# Reshaping a nanobody against an S4 domain protein

Our target is an S4 domain protein from Eubacteriales: MKEVKRVFIDTDFIKLDNLLKLGGIVQTGGQAKVMIQNGEVTLNGYTCEMRNKKIKNGDKVETPNHIIEVYYK

Our starting nanobody, numbered sequentially along the chain: EVQLVESGGGLVQPGGSLRLSCAASGYISSIDEMGWYRQAPGKGREFVAAIISSGKTYYADSVKGRFTISRDNSKNTVYLQMNSLRAEDTAVYYCAAFTFGDDSSDYWGQGTQVTVSS

Computed backbone of the complex, before any changes:
């Protein structure tokens, strides 16, 4: 069972690699880039390999150990 | 452009030690992060350790206390000291360098094999 993390943004979007850092999934930008490029990240059920993908309110990002739910605050 | 060359891999018994080196050349002043990743057969590249431009270091939980990443004063060579090696550390180890910003780039070495076996 994966841990659910709720991330609140105050902008229209956050880039996927920055979301992974902000959510505490990875410690560095390099780690985020590798995880995404390995196909380990899904956006709304579909694999996303684009580190600069814009993630918006209501999007659901899944990694091997976590589910990230993004909300506008 | 950045080029990375790894060295120091080999065959070692469990509990042993190895020291990996990664020599960077080219436009090295642009590098924001260097690190080590490893890949076992049939898996993606797994994070091992990183050092960022400030000198701060980061480690995967599986290697904390056993592996140490360091950088020489010229900042063109990064090392990975691997102690207390285990069979699960067996992998090809890759040096990586990352630049960030509008023209972000990834640079990878050729990889060096580390095999931990009795």
């Amino acid at each position: 069972m994966k841990e659910v993390k709720r991330v609140f943004i105050d902008t229209d979007f956050i880039k996927l690699d920055n979301l992974l850092k902000l959510g505490g999934i990875v410690q560095t930008g390099g780690q985020a880039k590798v995880m995404i490029q390995n196909g380990e990240v899904t956006l709304n059920g579909y694999t996303c390999e684009m580190r600069n993908k814009k993630i918006k309110n209501g999007d659901k990002v899944e990694t091997p150990n976590h589910i990230i739910e993004v909300y506008y605050k | 452009e950045v080029q990375l060359v790894e060295s120091g891999g080999g065959l070692v018994q469990p509990g042993g030690s190895l020291r990996l080196s990664c020599a960077a050349s080219g436009y090295i002043s642009s590098i924001d992060e260097m690190g080590w990743y490893r890949q076992a057969p049939g898996k993606g590249r797994e994070f091992v350790a990183a050092i960022i431009s400030s000198g701060k270091t980061y480690y995967a939980d599986s290697v904390k206390g056993r592996f140490t990443i360091s950088r020489d004063n010229s900042k063109n060579t990064v090392y990975l000291q691997m102690n207390s090696l285990r069979a699960e550390d067996t992998a090809v180890y890759y040096c990586a360098a990352f630049t960030f910003g509008d023209d972000s780039s990834d640079y990878w070495g050729q990889g060096t094999q580390v095999t931990v076996s009795s």

Every structure and every shift in binding here is a computed prediction, and none has been checked by measurement.

## F98A

Consider F98A, in the binder's CDR3, where Phe98 rests against the target's Gly30, Lys33 and Val34. The change is predicted to weaken binding greatly, and no reliable pose emerges. Glycine leaves the helix surface exposed, and alanine is probably too small to cover it. The starting design remains our incumbent, the best so far.

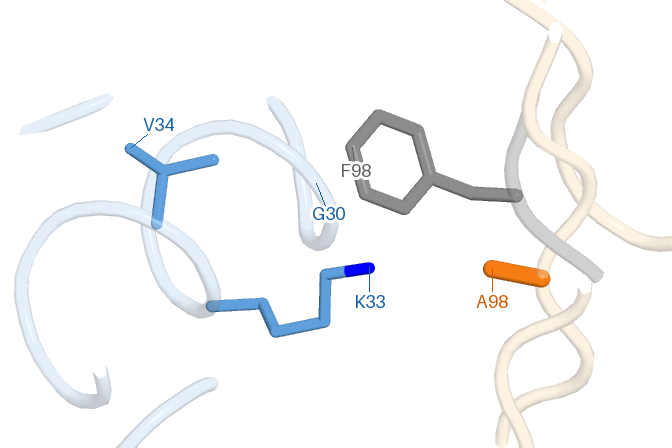
F98A beside target Gly30, Lys33 and Val34, with the old side chain gray, the new one orange and target residues blue. These views use one predicted model apiece and draw its polar contacts as dashes; the text goes by what most predictions agree on, which may be fewer bonds.

## E33M, S105Q and D106Y

The binder's Glu33, in CDR1, hydrogen-bonds to target Thr28 and the Gly30 backbone. In CDR3, Ser105 grazes target Lys33, while Asp106 salt-bridges that lysine and hydrogen-bonds to target Gln37. Against the incumbent, these changes are predicted to leave a far poorer binder, with no dependable placement. Methionine cannot replace a carboxylate's hydrogen bonds, though any of the three could be responsible.

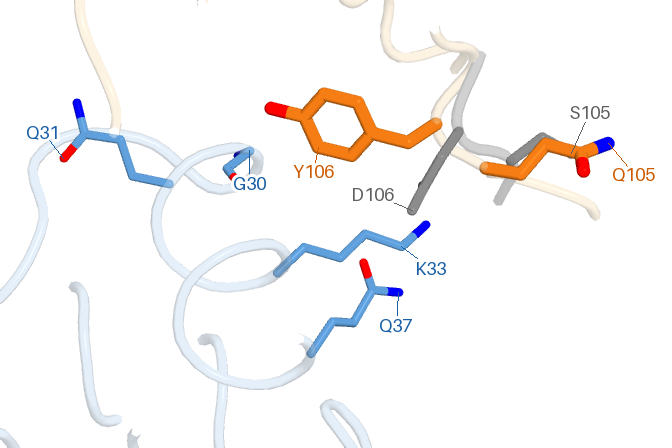
D106Y and S105Q, overlaid on the earlier pose, near target Gly30, Gln31, Lys33 and Gln37.

## Y58H and D106S

Tyr58, in CDR2, lies against target Gln27 and Thr28, and Asp106 holds target Lys33 and Gln37. Benchmarked against the incumbent, this variant ranks higher for predicted binding, so both changes carry forward. His58 keeps the ring contacts and adds a hydrogen bond to Gln27, while Ser106 only brushes its old partners. We cannot divide the credit, but that salt bridge appears dispensable.

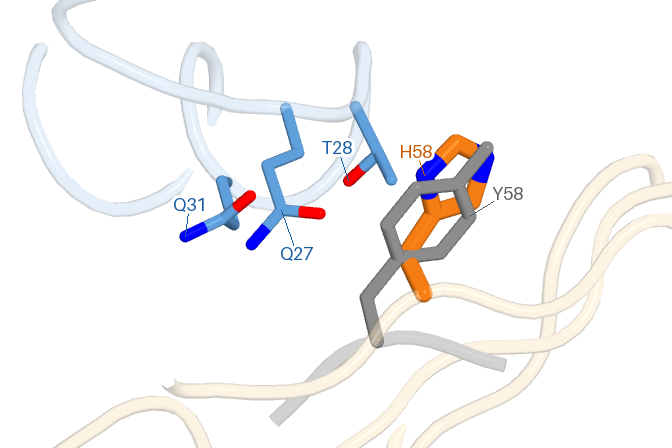
Y58H beside target Gln27, Thr28 and Gln31.

## Y59I and F98P

The binder's Tyr59 hydrogen-bonds through its backbone to target Gln27, and Phe98 covers target Gly30 and Val34. With Y59I and F98P, predicted affinity falls sharply, and the model cannot settle on a complex. Proline removes the aromatic ring and constrains the backbone, a plausible cause, although isoleucine may contribute.

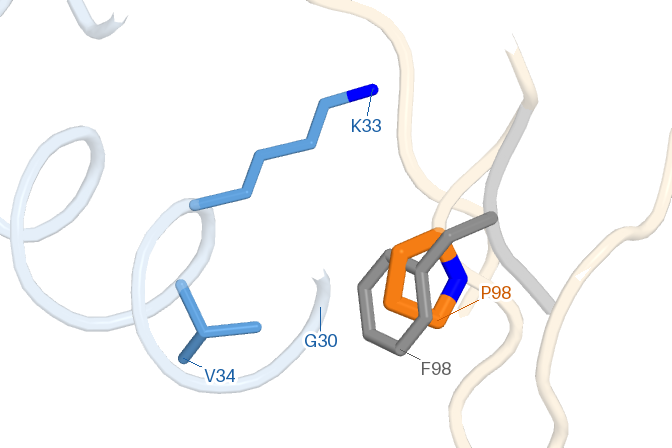
F98P beside target Gly30, Lys33 and Val34.

## F100L

Now consider F100L, replacing a CDR3 ring that sits over target Gly29 and Gly30. Predicted binding improves, and we have a new incumbent. Leu100 keeps those contacts and gains a backbone hydrogen bond to target Arg51, although binder Thr99 loses its backbone bond to target Lys33. A smaller, flexible hydrophobic side chain may let the loop settle closer to the arginine.

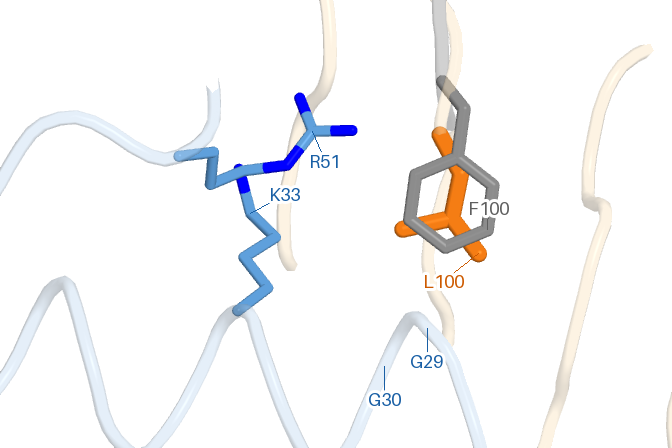
F100L among target Gly29, Gly30, Lys33 and Arg51.

## T99K, S104D and S105K

Here the binder's Thr99 has no lasting contact, Ser104 hydrogen-bonds to target Lys33 and Arg51, and Ser105 skims Lys33. Against the incumbent, the trio is predicted to make a better binder, and we keep it.

Asp104 forms salt bridges with both basic residues. Lys99 and Lys105 bond to target Lys33 through their backbones, while binder Gly101 loses its backbone bond to Arg51. Charge pairing is an attractive explanation, but the changes arrive together.

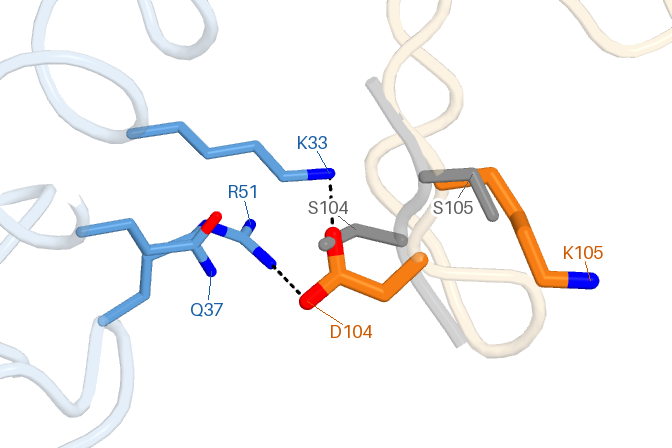
S104D and S105K near target Lys33, Gln37 and Arg51.

## E33H, L100Q and S106Q

Binder Glu33 holds target Thr28 and Gly30; Leu100 now nestles against target Gly29, Lys33 and Arg51; and Ser106 hydrogen-bonds to Lys33. Beside the incumbent, this variant ranks far lower for predicted binding and has no trustworthy pose. Losing the carboxylate and the hydrophobic contact together may be too much.

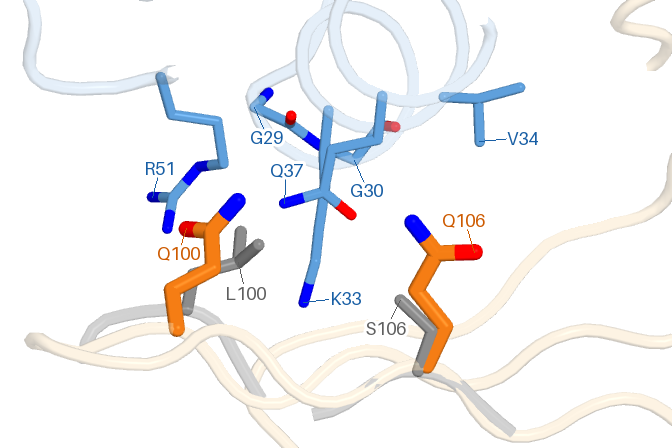
L100Q and S106Q, overlaid on the earlier pose, near target Gly29, Lys33, Gln37 and Arg51.

## H58S and D104Y

The binder's His58 contacts target Gln27 and Thr28, and Asp104 pairs with target Lys33 and Arg51. With H58S and D104Y, expected affinity drops steeply. Ser58 reaches only Gln27. Tyr104 leans on Arg51 and bonds to Lys33 through its backbone, but cannot form salt bridges. Binder residues 99, 100 and 105 lose backbone bonds while Gly101 regains one, suggesting a shifted loop.

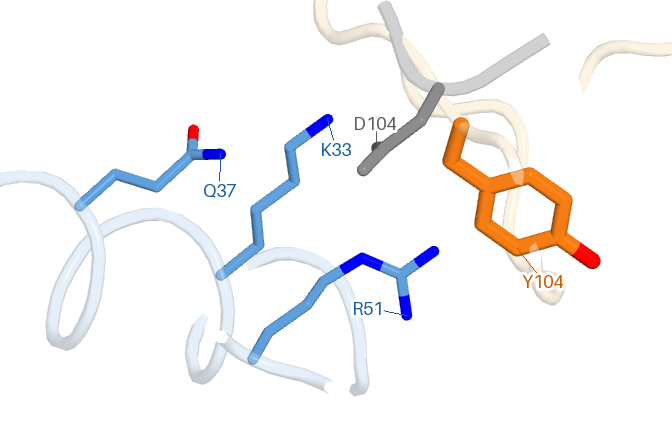
D104Y near target Lys33, Gln37 and Arg51.

## H58Y

Consider H58Y alone, replacing the histidine that touches target Thr28 and hydrogen-bonds to Gln27. Predicted binding stays about the same, and the incumbent stands. Tyrosine lies against both residues without the hydrogen bond, so that bond seems to add little here, and either ring serves.

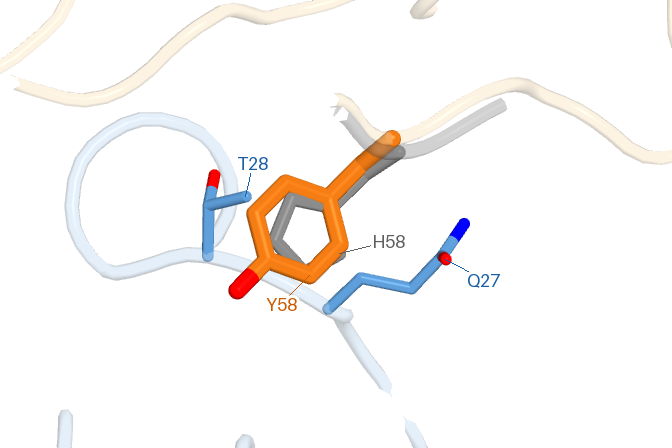
H58Y beside target Gln27 and Thr28.

## E33N and L100D

Binder Glu33 bonds to target Thr28 and Gly30, while Leu100 meets target Gly29, Lys33 and Arg51. Against the incumbent, this pair is predicted to leave a much poorer binder, whose position is unresolved. Asparagine may be too short for glutamate's job, and aspartate offers little nonpolar surface, however positive its neighbours.

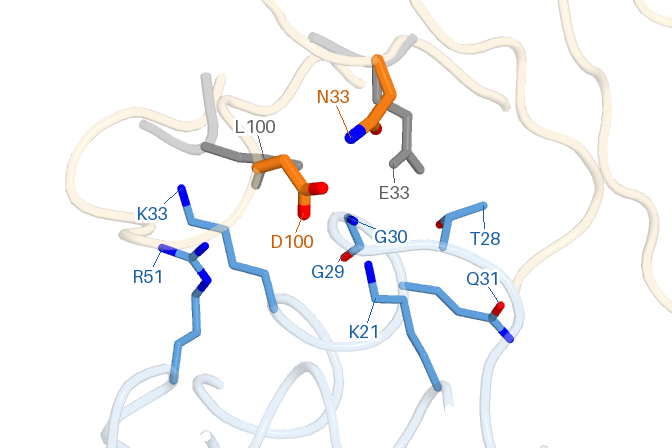
L100D and E33N, overlaid on the earlier pose, near target Thr28, Gly29, Gly30, Lys33 and Arg51.

## L100W, D104S and S106D

All three sit in CDR3: Leu100 touches target Gly29, Lys33 and Arg51, Asp104 pairs with the latter two, and Ser106 bonds to Lys33. Benchmarked against the incumbent, the variant ranks far lower for predicted binding.

Trp100 keeps only Gly29, and Ser104 makes hydrogen bonds in place of salt bridges. New salt bridges, from binder Asp106 to target Lys33 and binder Asp102 to target Lys15, apparently cannot compensate. Tryptophan may be too bulky, though it is not tested alone.

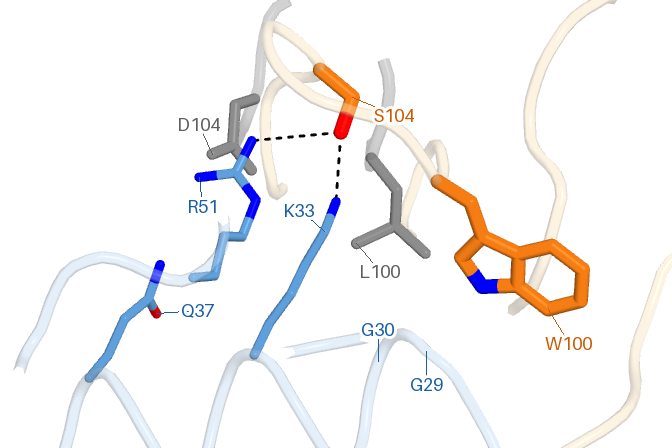
L100W and D104S near target Gly29, Gly30, Lys33 and Arg51.

## H58Y, K105S and S106D

His58 meets target Gln27 and Thr28, while the binder's Lys105 backbone and Ser106 both bond to target Lys33. With these changes, predicted affinity falls. Tyr58 keeps the ring contacts, Ser105 keeps the backbone bond, and Asp106 touches Lys33 without a salt bridge. Since H58Y alone looks neutral, suspicion falls on the CDR3 pair, perhaps because it makes an acidic loop more negative still.

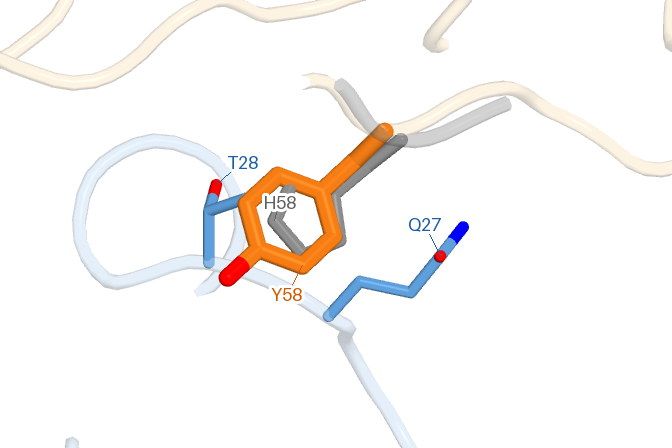
H58Y beside target Gln27 and Thr28.

## E33L, K99R and K105R

Consider replacing binder Glu33, the partner of target Thr28 and Gly30, along with the lysines whose backbones bond to target Lys33. Predicted binding worsens greatly, and no convincing complex appears. The arginines preserve charge, so leucine, whose side chain cannot hydrogen-bond, is the likelier cause, though unproven.

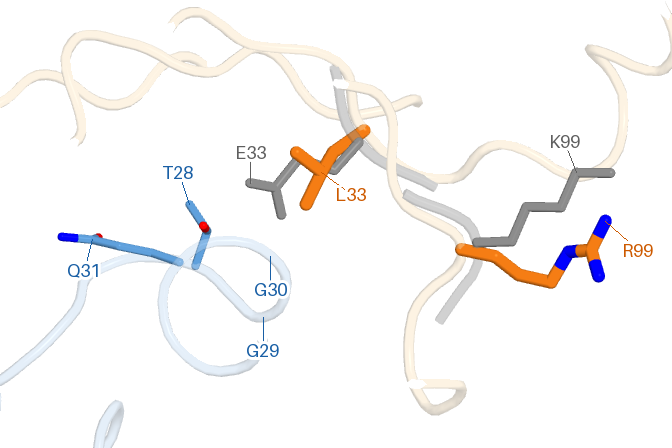
E33L and K99R, overlaid on the earlier pose, near target Thr28, Gly29, Gly30 and Gln31.

## H58Y, F98L and D104T

The binder's His58 touches target Gln27 and Thr28, Phe98 covers Gly30 and Val34, and Asp104 pairs with Lys33 and Arg51. Against the incumbent, this set is predicted to give a far poorer binder. Tyr58 and Leu98 keep the same neighbours, but Thr104 offers only a backbone bond to Lys33, which binder Lys105 and Ser106 release. Lost charge and a smaller side chain at 98 may both count.

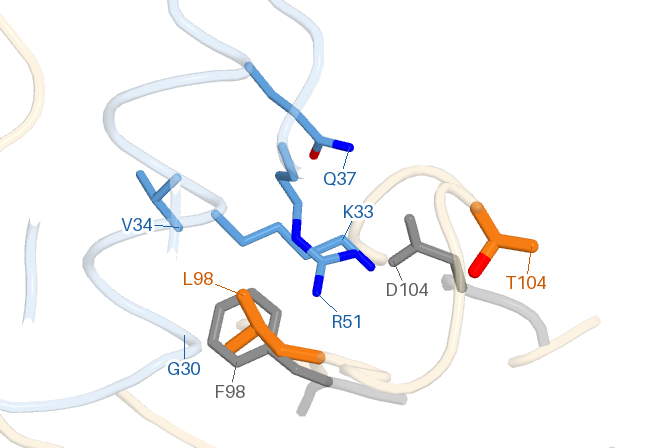
D104T and F98L near target Gly30, Lys33, Val34 and Arg51.

## L100V

Next we shorten binder Leu100, which lies against target Gly29, Lys33 and Arg51. Measured against the incumbent in the model, L100V ranks far lower for binding. Valine makes no persistent contact. Other CDR3 contacts form, but binder Asp104 loses its salt bridge to Lys33, and Lys99 and Ser106 lose their bonds to it. Hydrophobicity alone seems insufficient: reach and shape probably position the loop.

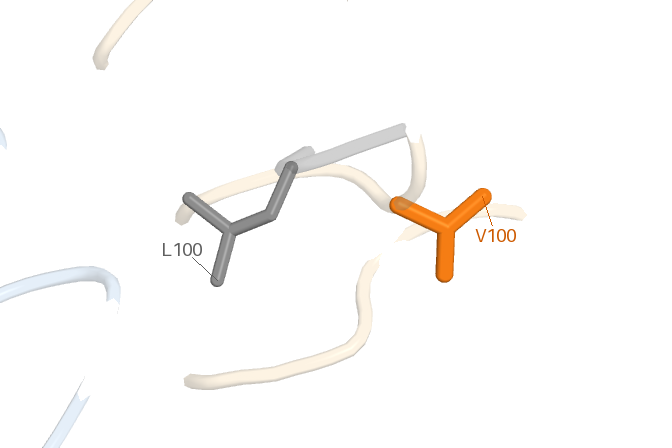
L100V, with the old binder overlaid on the new pose and no target residue close enough to draw.

## E33G, Y59D and L100I

Binder Glu33 bonds to target Thr28 and Gly30, Tyr59's backbone to Gln27, and Leu100's backbone to Arg51. With these changes, computed affinity plunges, and the pose is uncertain. Glycine removes the carboxylate altogether, and isoleucine branches near the backbone as valine does, but we cannot separate their effects from that of Asp59.

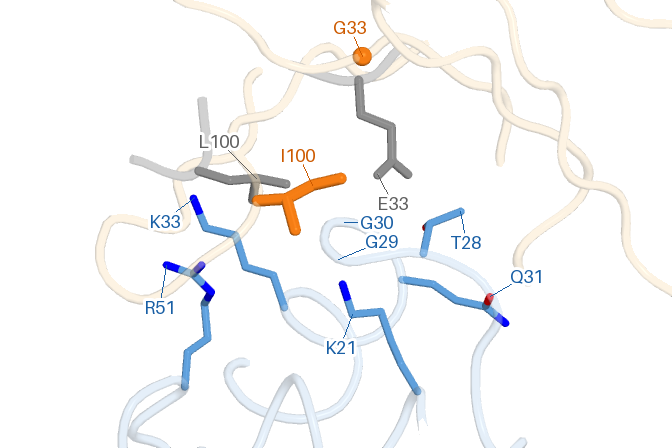
L100I and E33G, overlaid on the earlier pose, near target Thr28, Gly29, Gly30, Lys33 and Arg51.

## L100Q

Consider L100Q by itself, again replacing the leucine against target Gly29, Lys33 and Arg51. Predicted binding worsens. Gln100 finds no stable partner; binder residues 101 to 103 gain backbone bonds, but Asp104 loses its salt bridge to Lys33. Glutamine has the length, yet its polar tip probably suits this surface poorly.

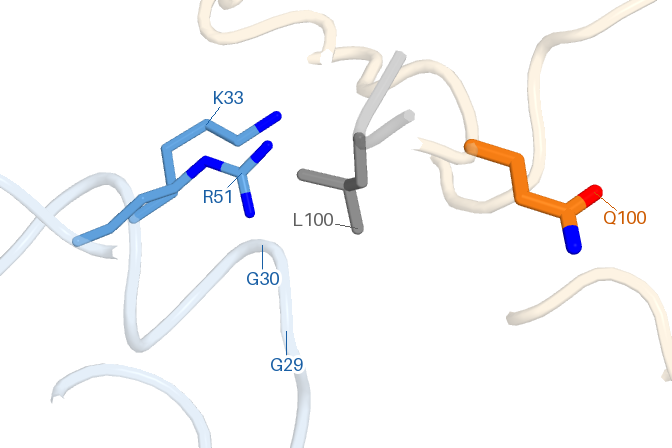
L100Q near target Gly29, Gly30, Lys33 and Arg51.

## H58D and L100E

Binder His58 rests on target Gln27 and Thr28, and Leu100 on Gly29, Lys33 and Arg51. Against the incumbent, the pair is predicted to leave a far poorer binder. Asp58 gains a hydrogen bond to target Gln31 but leaves Thr28, and Glu100 holds nothing steadily. Binder Tyr59 loses its bond to Gln27, and Asp104 its salt bridge to Lys33. Nearby positive charge apparently does not guarantee an acid a partner.

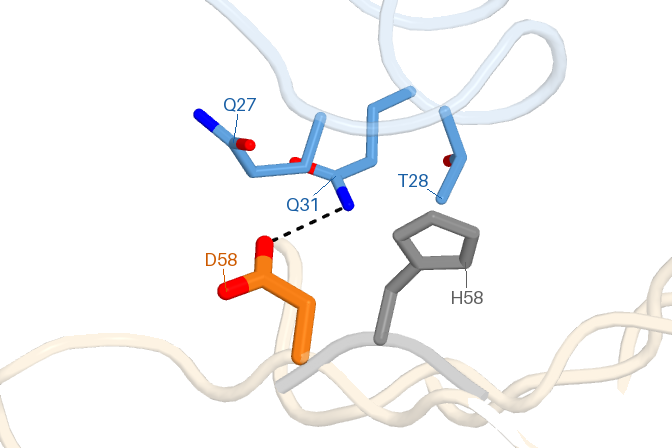
H58D beside target Gln27, Thr28 and Gln31.

## F98L

Here we change only binder Phe98, the ring over target Gly30 and Val34. Benchmarked against the incumbent, F98L ranks lower for predicted binding. Leucine touches the same residues, and binder Asp104 even gains hydrogen bonds, so the contacts do not explain the loss. A broad, flat ring may simply cover the helix better.

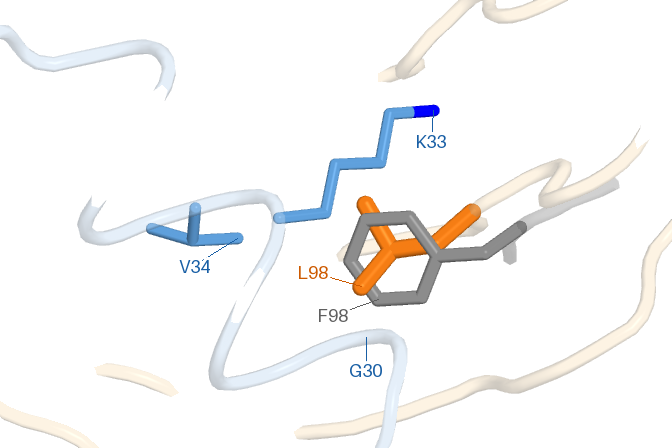
F98L beside target Gly30, Lys33 and Val34.

## What this target wants

Our best design carries Y58H, T99K, F100L, S104D, S105K and D106S. It is predicted to bind far better than the start, with a confidently modelled interface.

Its sequence: EVQLVESGGGLVQPGGSLRLSCAASGYISSIDEMGWYRQAPGKGREFVAAIISSGKTHYADSVKGRFTISRDNSKNTVYLQMNSLRAEDTAVYYCAAFKLGDDDKSYWGQGTQVTVSS

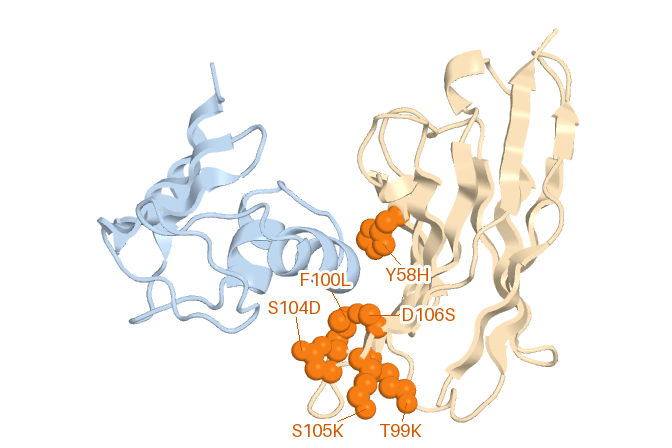
The final complex, with the target pale blue, the binder pale orange and the changed side chains as orange spheres.

The predictions favor nonpolar cover for the target's helix and the adjoining surface. Binder position 98 prefers phenylalanine, over target Gly30 and Val34, to leucine or alanine. Position 100 prefers leucine, against target Gly29, Lys33 and Arg51; phenylalanine serves less well, and valine and glutamine lose contact. The binder's framework residues Tyr37, Phe47 and Trp108, never varied, complete the cover on target Gln31 and Val34.

Around that core, they favor well-placed polar groups: binder Asp104 pairing with target Lys33 and Arg51, supported by Ser106 and the backbones of Lys99 and Lys105. At the other edge, they favor binder Glu33 bonding to target Thr28 and Gly30, with histidine or tyrosine at 58 and the Tyr59 backbone meeting target Gln27. Every variant lacking Glu33 or Asp104, once installed, is predicted to bind far worse, though always with other changes present.

The predictions therefore argue against shrinking position 98, making position 100 short or polar, surrendering those carboxylates, or adding acids merely because the target is positive nearby.